Designing a minibinder for a DUF2625 family protein

An arginine sits in a loop of the target, a DUF2625 family protein from Gammaproteobacteria, with a histidine and a proline just before it. That loop, a short strand and a nearby helix make up most of the site considered here.

Target sequence: STSKTPSYTKSVSWQHHLGALVYGSGGLLIDNGWLRIAGSGHPRLPRDPVSWTQRPEFAGVRALPIADDVAGGIFALNGGDLGEDTGCVYYFAPDTLNWESLEVGYSEFLQWALSGDLDTFYENVRWQQWREDVIKLSATEAFTFYPFLWVQSEEAKTRKVISLTELWEMQYQMKETFTQ

The binder is a 94-residue miniprotein that meets the site with two strands and its first helix.

Starting design: MDDRKKVRIEQLFNLKGGETRTVVFELKDPEIQKRVVAKHFKVADVIDESDDMDDIREIVDLFAEAVEEIEKTDSIDEAEAIMEEAMREIRKRA

Modelled complex:
């Protein structure tokens, strides 16, 4: 039947769709909730890539957000505006306030999230009791750091729970300040 | 030896009528973790195909029970067998 294969797949990009995860689930909370992989929306993870792209941070940007972490990082599939690697996952790094290619697609990103060395990836932001602190967070919360992650400093950092969207707004405003 | 390599994963399901479920697991073996999460997507597809809420609840319960049994083994082959049996039972309800 034509409704089960060719026309269905032609209307959705295979490299950019979040496939079974986004349309088939409410998402995943990884490593005590440190990393949140967006699904179709769920009371415990109340965001989805489609509504997420409507936020000011993505207005007019050819990219699809797919995941975030408690330090303010954002993972997104590049549609052409984050860099040259269309279809690759990019990471918005809170310590640089810039997008960086991870040089992998969605499937490889998911495999890393489930079985990769997250401790190594996050070694410069994780603290000794992070598991105990993070499990208490809702998926609409994150940590802001002082001194801020984007500030070059060797001082010991303190942390405060903040609304995730407030953190994203702060990061976006600061990024615009640095690029002016 | 080093039990600190366990990663806690919560899998979020939307049933129907606004009802939800969470299946939680914490596995040492990353290959088993990948296989369990791969089945999450198949279970979600079965939920989408079902019209009966009592069957849907049972489907998720069967999956959760299988995950609990998988947590008791380090064998990939045994984990696969547990999940394949669970998926057979799940598809009977769809």
């Amino acid at each position: 039947s034509t409704s089960k294969t060719p026309s269905y797949t032609k209307s959705v990009s295979w490299q950019h769709h979040l496939g079974a995860l986004v349309y088939g689930s409410g998402g995943l909370l990884i490593d005590n909730g440190w990393l949140r992989i967006a699904g179709s929306g769920h009371p415990r993870l109340p965001r989805d890539p489609v509504s997420w792209t409507q936020r000011p941070e993505f207005a007019g940007v050819r990219a699809l957000p797919i995941a975030d972490d408690v330090a303010g990082g954002i993972f997104a599939l590049n549609g052409g505006d984050l860099g040259e690697d269309t279809g690759c996952v990019y990471y918005f790094a809170p310590d640089t306030l810039n997008w960086e290619s991870l040089e992998v697609g969605y499937s490889e990103f998911l495999q890393w999230a489930l079985s990769g060395d997250l401790d190594t990836f996050y070694e410069n932001v994780r603290w000794q009791q992070w598991r105990e602190d993070v499990i208490k967070l809702s998926a609409t919360e994150a940590f802001t750091f002082y001194p801020f992650l984007w500030v070059q400093s060797e001082e010991a950092k303190t942390r405060k729970v903040i609304s995730l969207t407030e953190l994203w707004e702060m990061q976006y405003q600061m990024k615009e300040t640095f690029t002016q | 030896m080093d039990d600190r390599k366990k990663v806690r994963i919560e899998q979020l399901f939307n049933l129907k009528g606004g009802e939800t479920r969470t299946v939680v697991f914490e596995l040492k073996d990353p290959e088993i973790q990948k296989r369990v999460v791969a089945k999450h997507f198949k279970v979600a597809d079965v939920i989408d195909e079902s019209d009966d809420m009592d069957d849907i609840r049972e489907i998720v319960d069967l999956f959760a029970e299988a995950v609990e049994e998988i947590e008791k083994t380090d064998s990939i082959d045994e984990a696969e067998a547990i999940m394949e049996e669970a998926m057979r039972e799940i598809r009977k309800r769809a």

All structures and binding effects described here come from computation, not from experiment. Each trial makes one change to the template, meaning the best design so far, and is compared with it. The starting design is the first template.

1. Problem: What happens when E10→I puts a branched hydrocarbon in the binder's first strand? Solution: Predicted affinity falls sharply. In the template, E10 pairs its backbone with target L29, rests against that leucine and forms a salt bridge with target R44. Isoleucine cannot supply the charge, a likely reason why the variant has no reliable placement on the target. E10 stays.

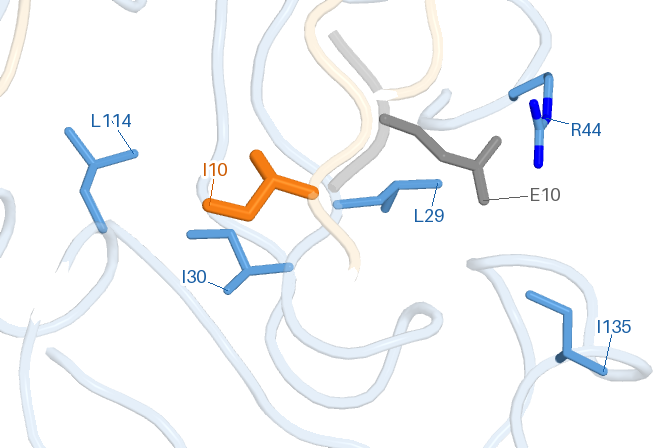
E10→I near target L29, I30 and R44, with the old side chain in gray, the new one in orange and target residues in blue. Dashes in these pictures mark polar contacts in a single prediction; the text follows the consensus of the predictions, so the two can differ.

2. Problem: Farther along that strand, how does N14→D, an amide exchanged for an acid, fare? Solution: The modelled interface deteriorates badly. N14 hydrogen-bonds to target S40 and the backbone of target G41, whereas D14 only grazes target G41 and H42. Binder K34 also loses contact with target S115. Aspartate has nearly the same shape but lacks the amide's hydrogen-bond donor, which this loop may need. N14 stays.

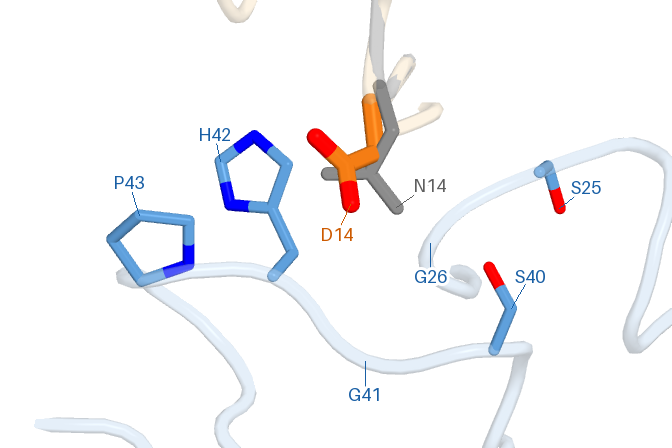
N14→D beside target S40, G41 and H42.

3. Problem: What does a small polar side chain do at binder position 10, through E10→S? Solution: It is predicted to diminish binding greatly, and no dependable bound arrangement emerges. Serine can form hydrogen bonds, but it is uncharged and probably too short to replace glutamate against target L29 and R44.

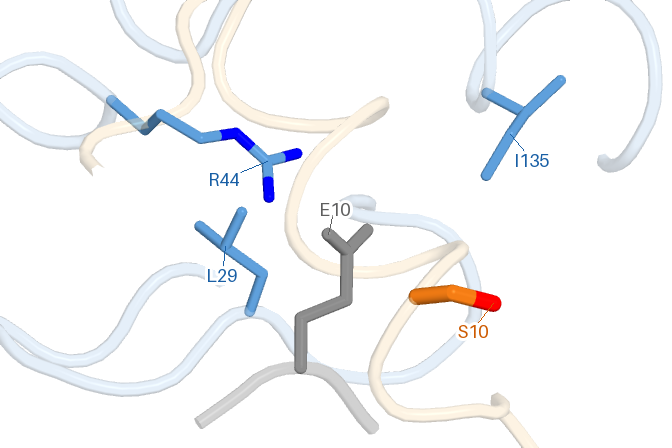
E10→S laid onto the template's pose, near target L29, R44 and I135.

4. Problem: How does E10→Y, with a large ring and a hydroxyl, compare with the template? Solution: Predicted affinity falls steeply, leaving the binder's position uncertain. Tyrosine has ample surface to offer target L29, so the result suggests that size and a polar tip cannot substitute for a negative charge near target R44.

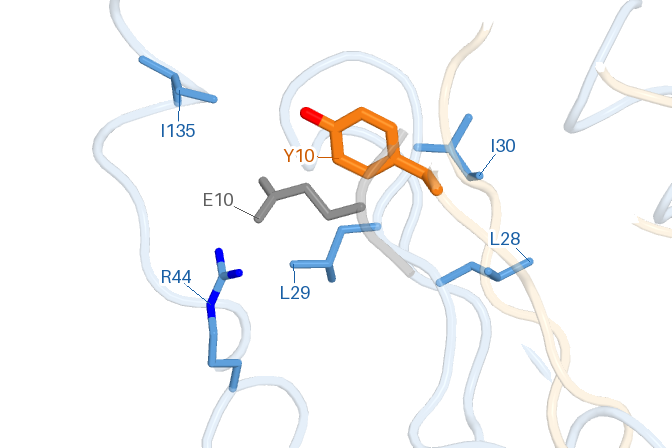
E10→Y superimposed on the template's pose, with target L28, L29 and R44.

5. Problem: What follows when E10→R reverses the charge at this position? Solution: The modelled interface deteriorates severely, with no trustworthy complex. Arginine would turn the attraction to target R44 into repulsion. Every replacement tried here removes the carboxylate, making the lost salt bridge the simplest shared explanation. The template keeps E10.

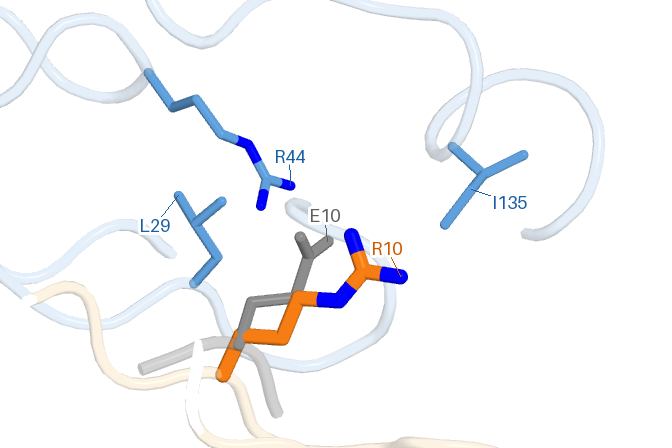
E10→R alongside target L29, R44 and I135.

6. Problem: One place earlier in the strand, what is the effect of I9→R? Solution: The change is predicted to diminish binding strongly. I9 nestles against target I30 and L114, bridging the target's strand and helix, while the arginine variant cannot be placed with confidence. Burying a charge among these nonpolar side chains is probably costly. I9 stays.

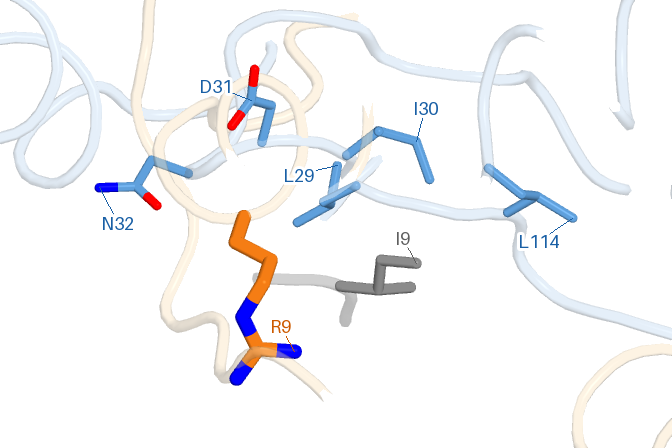
I9→R laid onto the template's pose, near target I30, D31 and L114.

7. Problem: How does the binder respond to L12→E, an added acid in its first strand? Solution: Predicted affinity falls far below the template's. L12 makes backbone hydrogen bonds with target G26 and G27 and lies against both, as well as target L29, H42, R44 and L45. The variant yields no convincing docked structure. Even with an arginine nearby, this niche appears to suit a hydrophobic group better than a carboxylate that must shed its water. L12 stays.

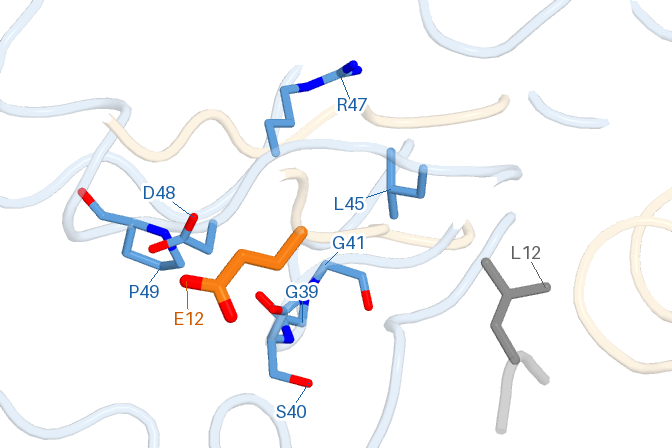
L12→E overlaid on the template's pose, with target S40, G41, L45 and R47.

8. Problem: What does the longer acid do at binder position 14, in N14→E? Solution: The modelled interface deteriorates greatly, and the binding geometry becomes uncertain. Like aspartate, glutamate has no side-chain donor with which to reproduce asparagine's bonding to target S40 and G41. Both results point toward a neutral amide here, and N14 remains.

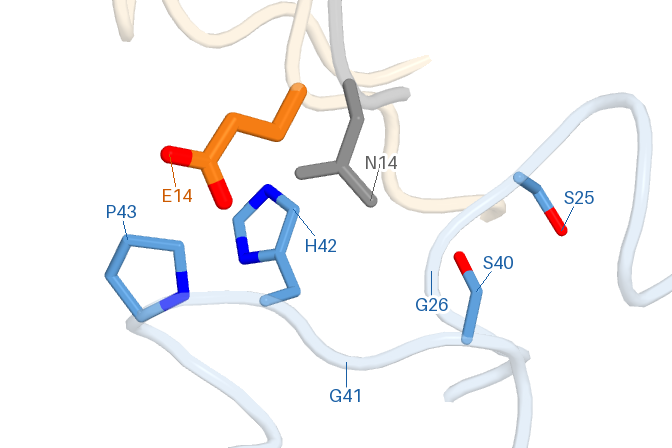
N14→E near target S40, G41, H42 and P43.

9. Problem: In the binder's second strand, T22→V exchanges a hydroxyl for a methyl group; what results? Solution: Predicted affinity rises sharply. T22 hydrogen-bonds to target R44, while V22 merely brushes target H42 and R44. The gains appear elsewhere: binder R8 pairs its backbone with target N32, binder R21 makes a backbone hydrogen bond to target H42, and binder A44 meets target S25. Binder K34 loses its contact with target S115. Valine favors strands and may seat the sheet better, outweighing the lost hydrogen bond. This variant becomes the template.

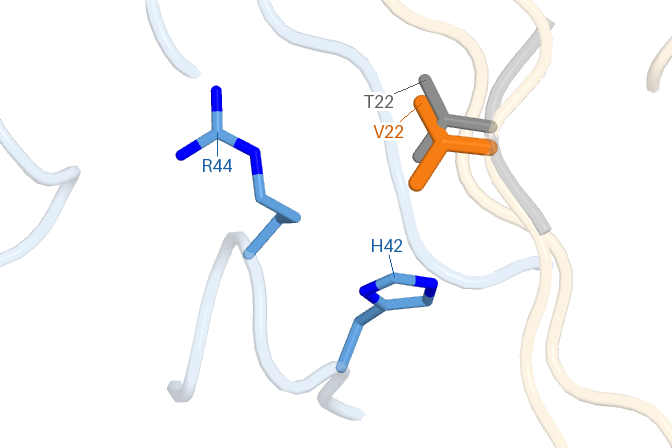
T22→V beside target H42 and R44.

10. Problem: With V22 in place, what comes of L12→Y in the first strand? Solution: It is predicted to diminish binding. Tyrosine retains leucine's backbone bonds and packing partners and adds target L29. However, the salt bridge from binder E10 to target R44 disappears, as does the bond from binder R21 to target H42. The larger ring may fit only by disturbing its neighbors. L12 stays.

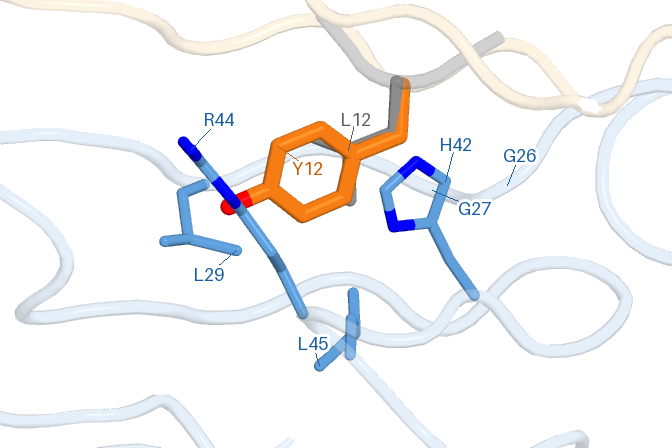
L12→Y among target G26, G27, L29, H42, R44 and L45.

11. Problem: What is the consequence of T20→E in the second strand? Solution: Predicted affinity falls heavily. Both threonine and glutamate lie against target H42 and P43, so the contacts do not explain the difference. Losing a strand-favoring branched residue, or partly burying a charge, could contribute. T20 is retained.

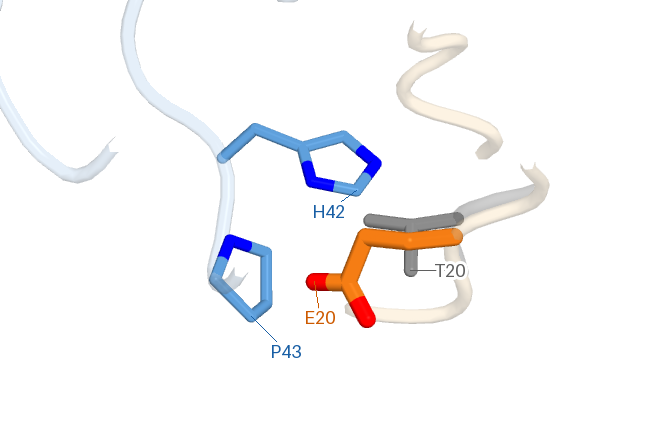
T20→E next to target H42 and P43.

12. Problem: At the next binder position, how does R21→W play out? Solution: The modelled interface deteriorates markedly. The backbone hydrogen bond to target H42 survives, though binder A44 loses contact with target S25. That small difference hardly accounts for so large an effect, and the arginine may matter instead to the binder's own structure. R21 stays.

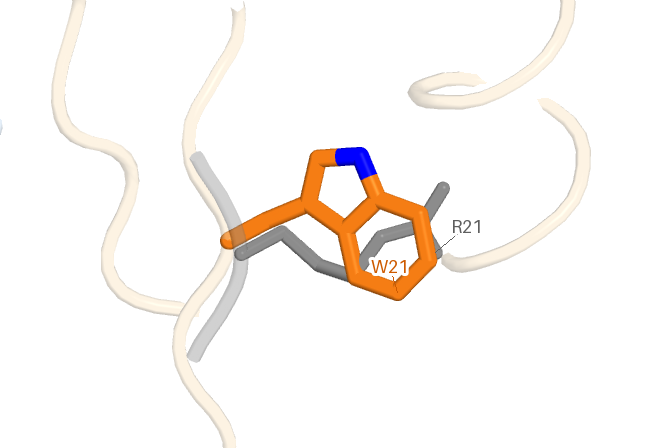
R21→W in close-up, with no target residue near enough to be drawn.

13. Problem: In the binder's first helix, what happens when F41→W enlarges an aromatic side chain? Solution: Predicted affinity falls. F41 fits against target L21, V22, L28 and L110, and tryptophan keeps only L21 and L110 of these. Binder K34 gains a contact with target Q111, but the broader ring seems a poorer match for this hydrophobic patch. The change is dropped.

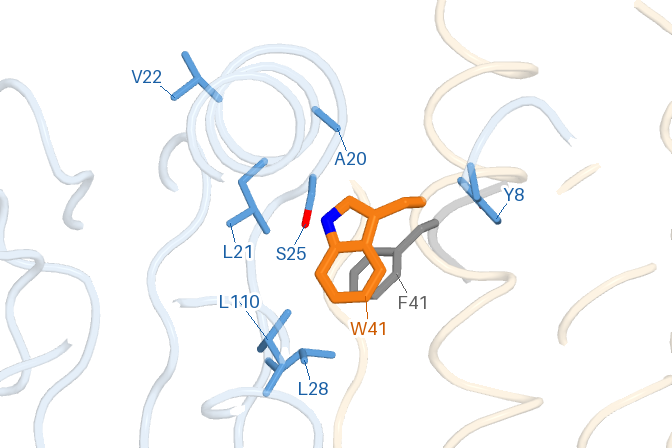
F41→W with target L21, V22, L28 and L110.

14. Problem: What about a smaller hydrophobic residue there, through F41→L? Solution: This is predicted to diminish binding severely. Of phenylalanine's partners, leucine reaches only target L21, and binder A44 parts from target S25. Leucine probably underfills the patch. Together, the two replacements suggest that shape matters as well as hydrophobicity, and F41 stays.

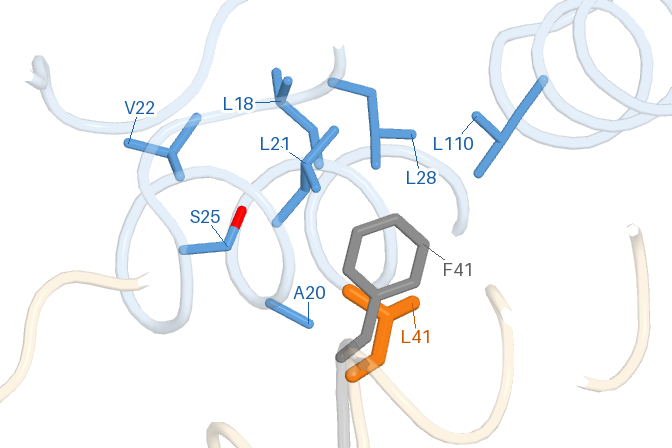
F41→L near target L21, V22, S25, L28 and L110.

15. Problem: How does the same exchange fare in the first strand, as F13→L? Solution: The modelled interface deteriorates substantially. F13 makes a backbone hydrogen bond to target H42, whereas L13 only skims target G24, S25, G26 and H42. A new salt bridge between binder K5 and target D119 does not compensate. Since leucine has the same backbone atoms, the ring may help hold the strand in position. F13 stays.

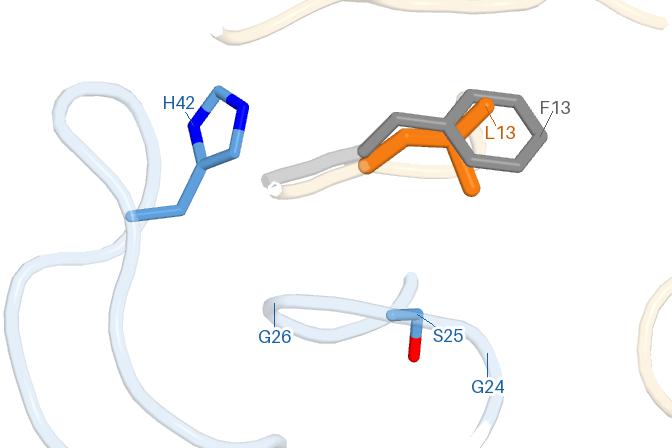
F13→L beside target G24, S25, G26 and H42.

16. Problem: Also in the first strand, what does Q11→M do by replacing an amide with a thioether? Solution: It is predicted to boost binding. Both side chains rest on target L28, and binder F41 gains a contact with target S25. Methionine offers similar reach with less polarity, which plausibly suits a leucine neighbor. M11 joins V22 in the template.

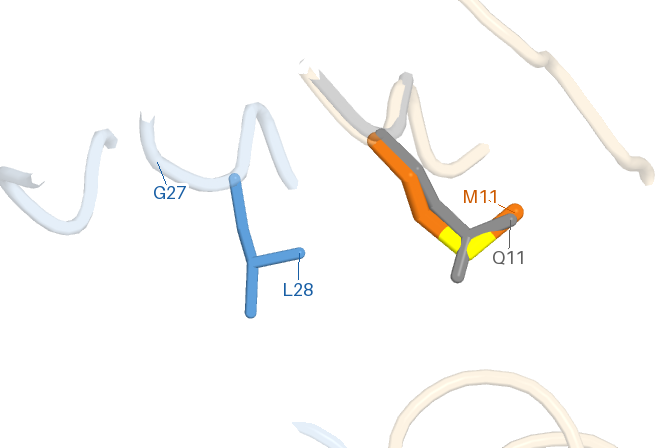
Q11→M next to target G27 and L28.

17. Problem: What happens when M11→V makes that side chain short and branched? Solution: Predicted affinity is about the same. Valine still touches target L28, and binder F41 picks up contacts with target V22 and L28 without a clear net benefit. Nonpolar character seems to count for more than length at this position. The template keeps M11.

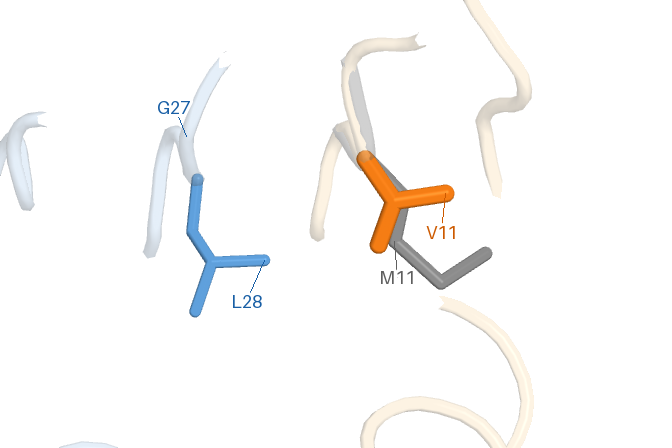
M11→V with target G27 and L28.

18. Problem: In a loop near the binder's amino terminus, what is the effect of K5→P? Solution: The modelled interface holds roughly steady. K5 lies against target R131, bringing positive charges close together. Proline keeps the contact and removes the like-charge pairing, but that repulsion may be weak in a flexible loop screened by water. K5 stays.

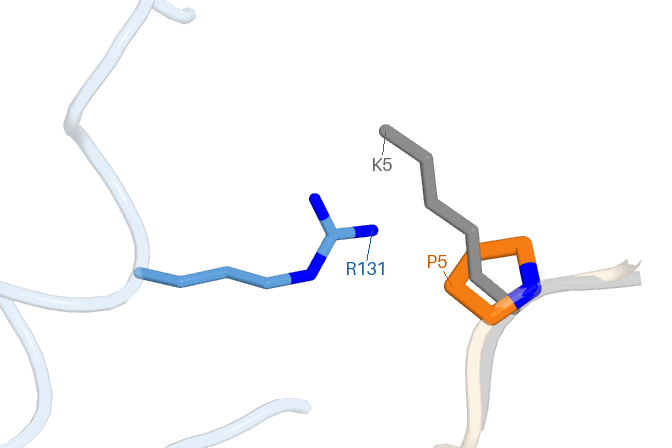
K5→P beside target R131.

The best design overall carries T22→V and Q11→M, and its predicted binding is far better than that of the starting design, with a confidently modelled interface.

Final design: MDDRKKVRIEMLFNLKGGETRVVVFELKDPEIQKRVVAKHFKVADVIDESDDMDDIREIVDLFAEAVEEIEKTDSIDEAEAIMEEAMREIRKRA

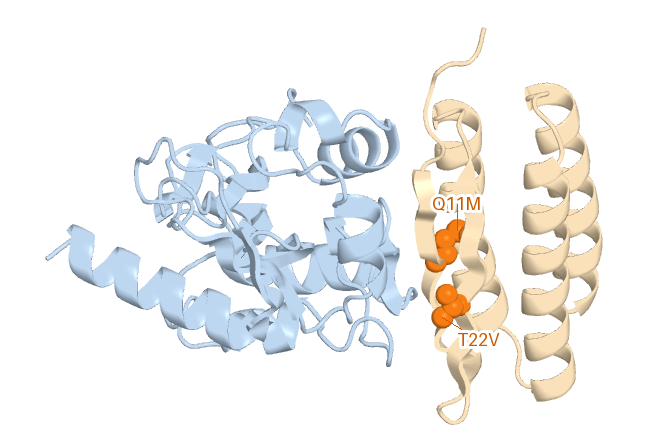
The whole final complex, with the target in pale blue, the binder in pale orange and the side chains from T22→V and Q11→M as orange spheres.

What does this target want from a binder? The predictions favor a strand that pairs backbone to backbone with the target between G26 and N32, supported by closely matched side chains. On the binder, these are a hydrophobic I9 against target I30, an acidic E10 for target R44, a leucine at position 12 between the target's strand and loop, an aromatic F13, and the neutral amide of N14 for target S40 and G41. Binder position 11 does well with a nonpolar residue over target L28, either methionine or valine.

Beyond that strand, the predictions favor keeping binder T20 and R21, with valine rather than threonine at position 22, and phenylalanine at binder position 41 for the hydrophobic patch around target L110. They disfavor removing the acid at binder position 10, putting arginine at 9, introducing acids at 12, 14 or 20, adding bulkier rings at 12, 21 or 41, and trimming the phenylalanine at 13 or 41 to leucine.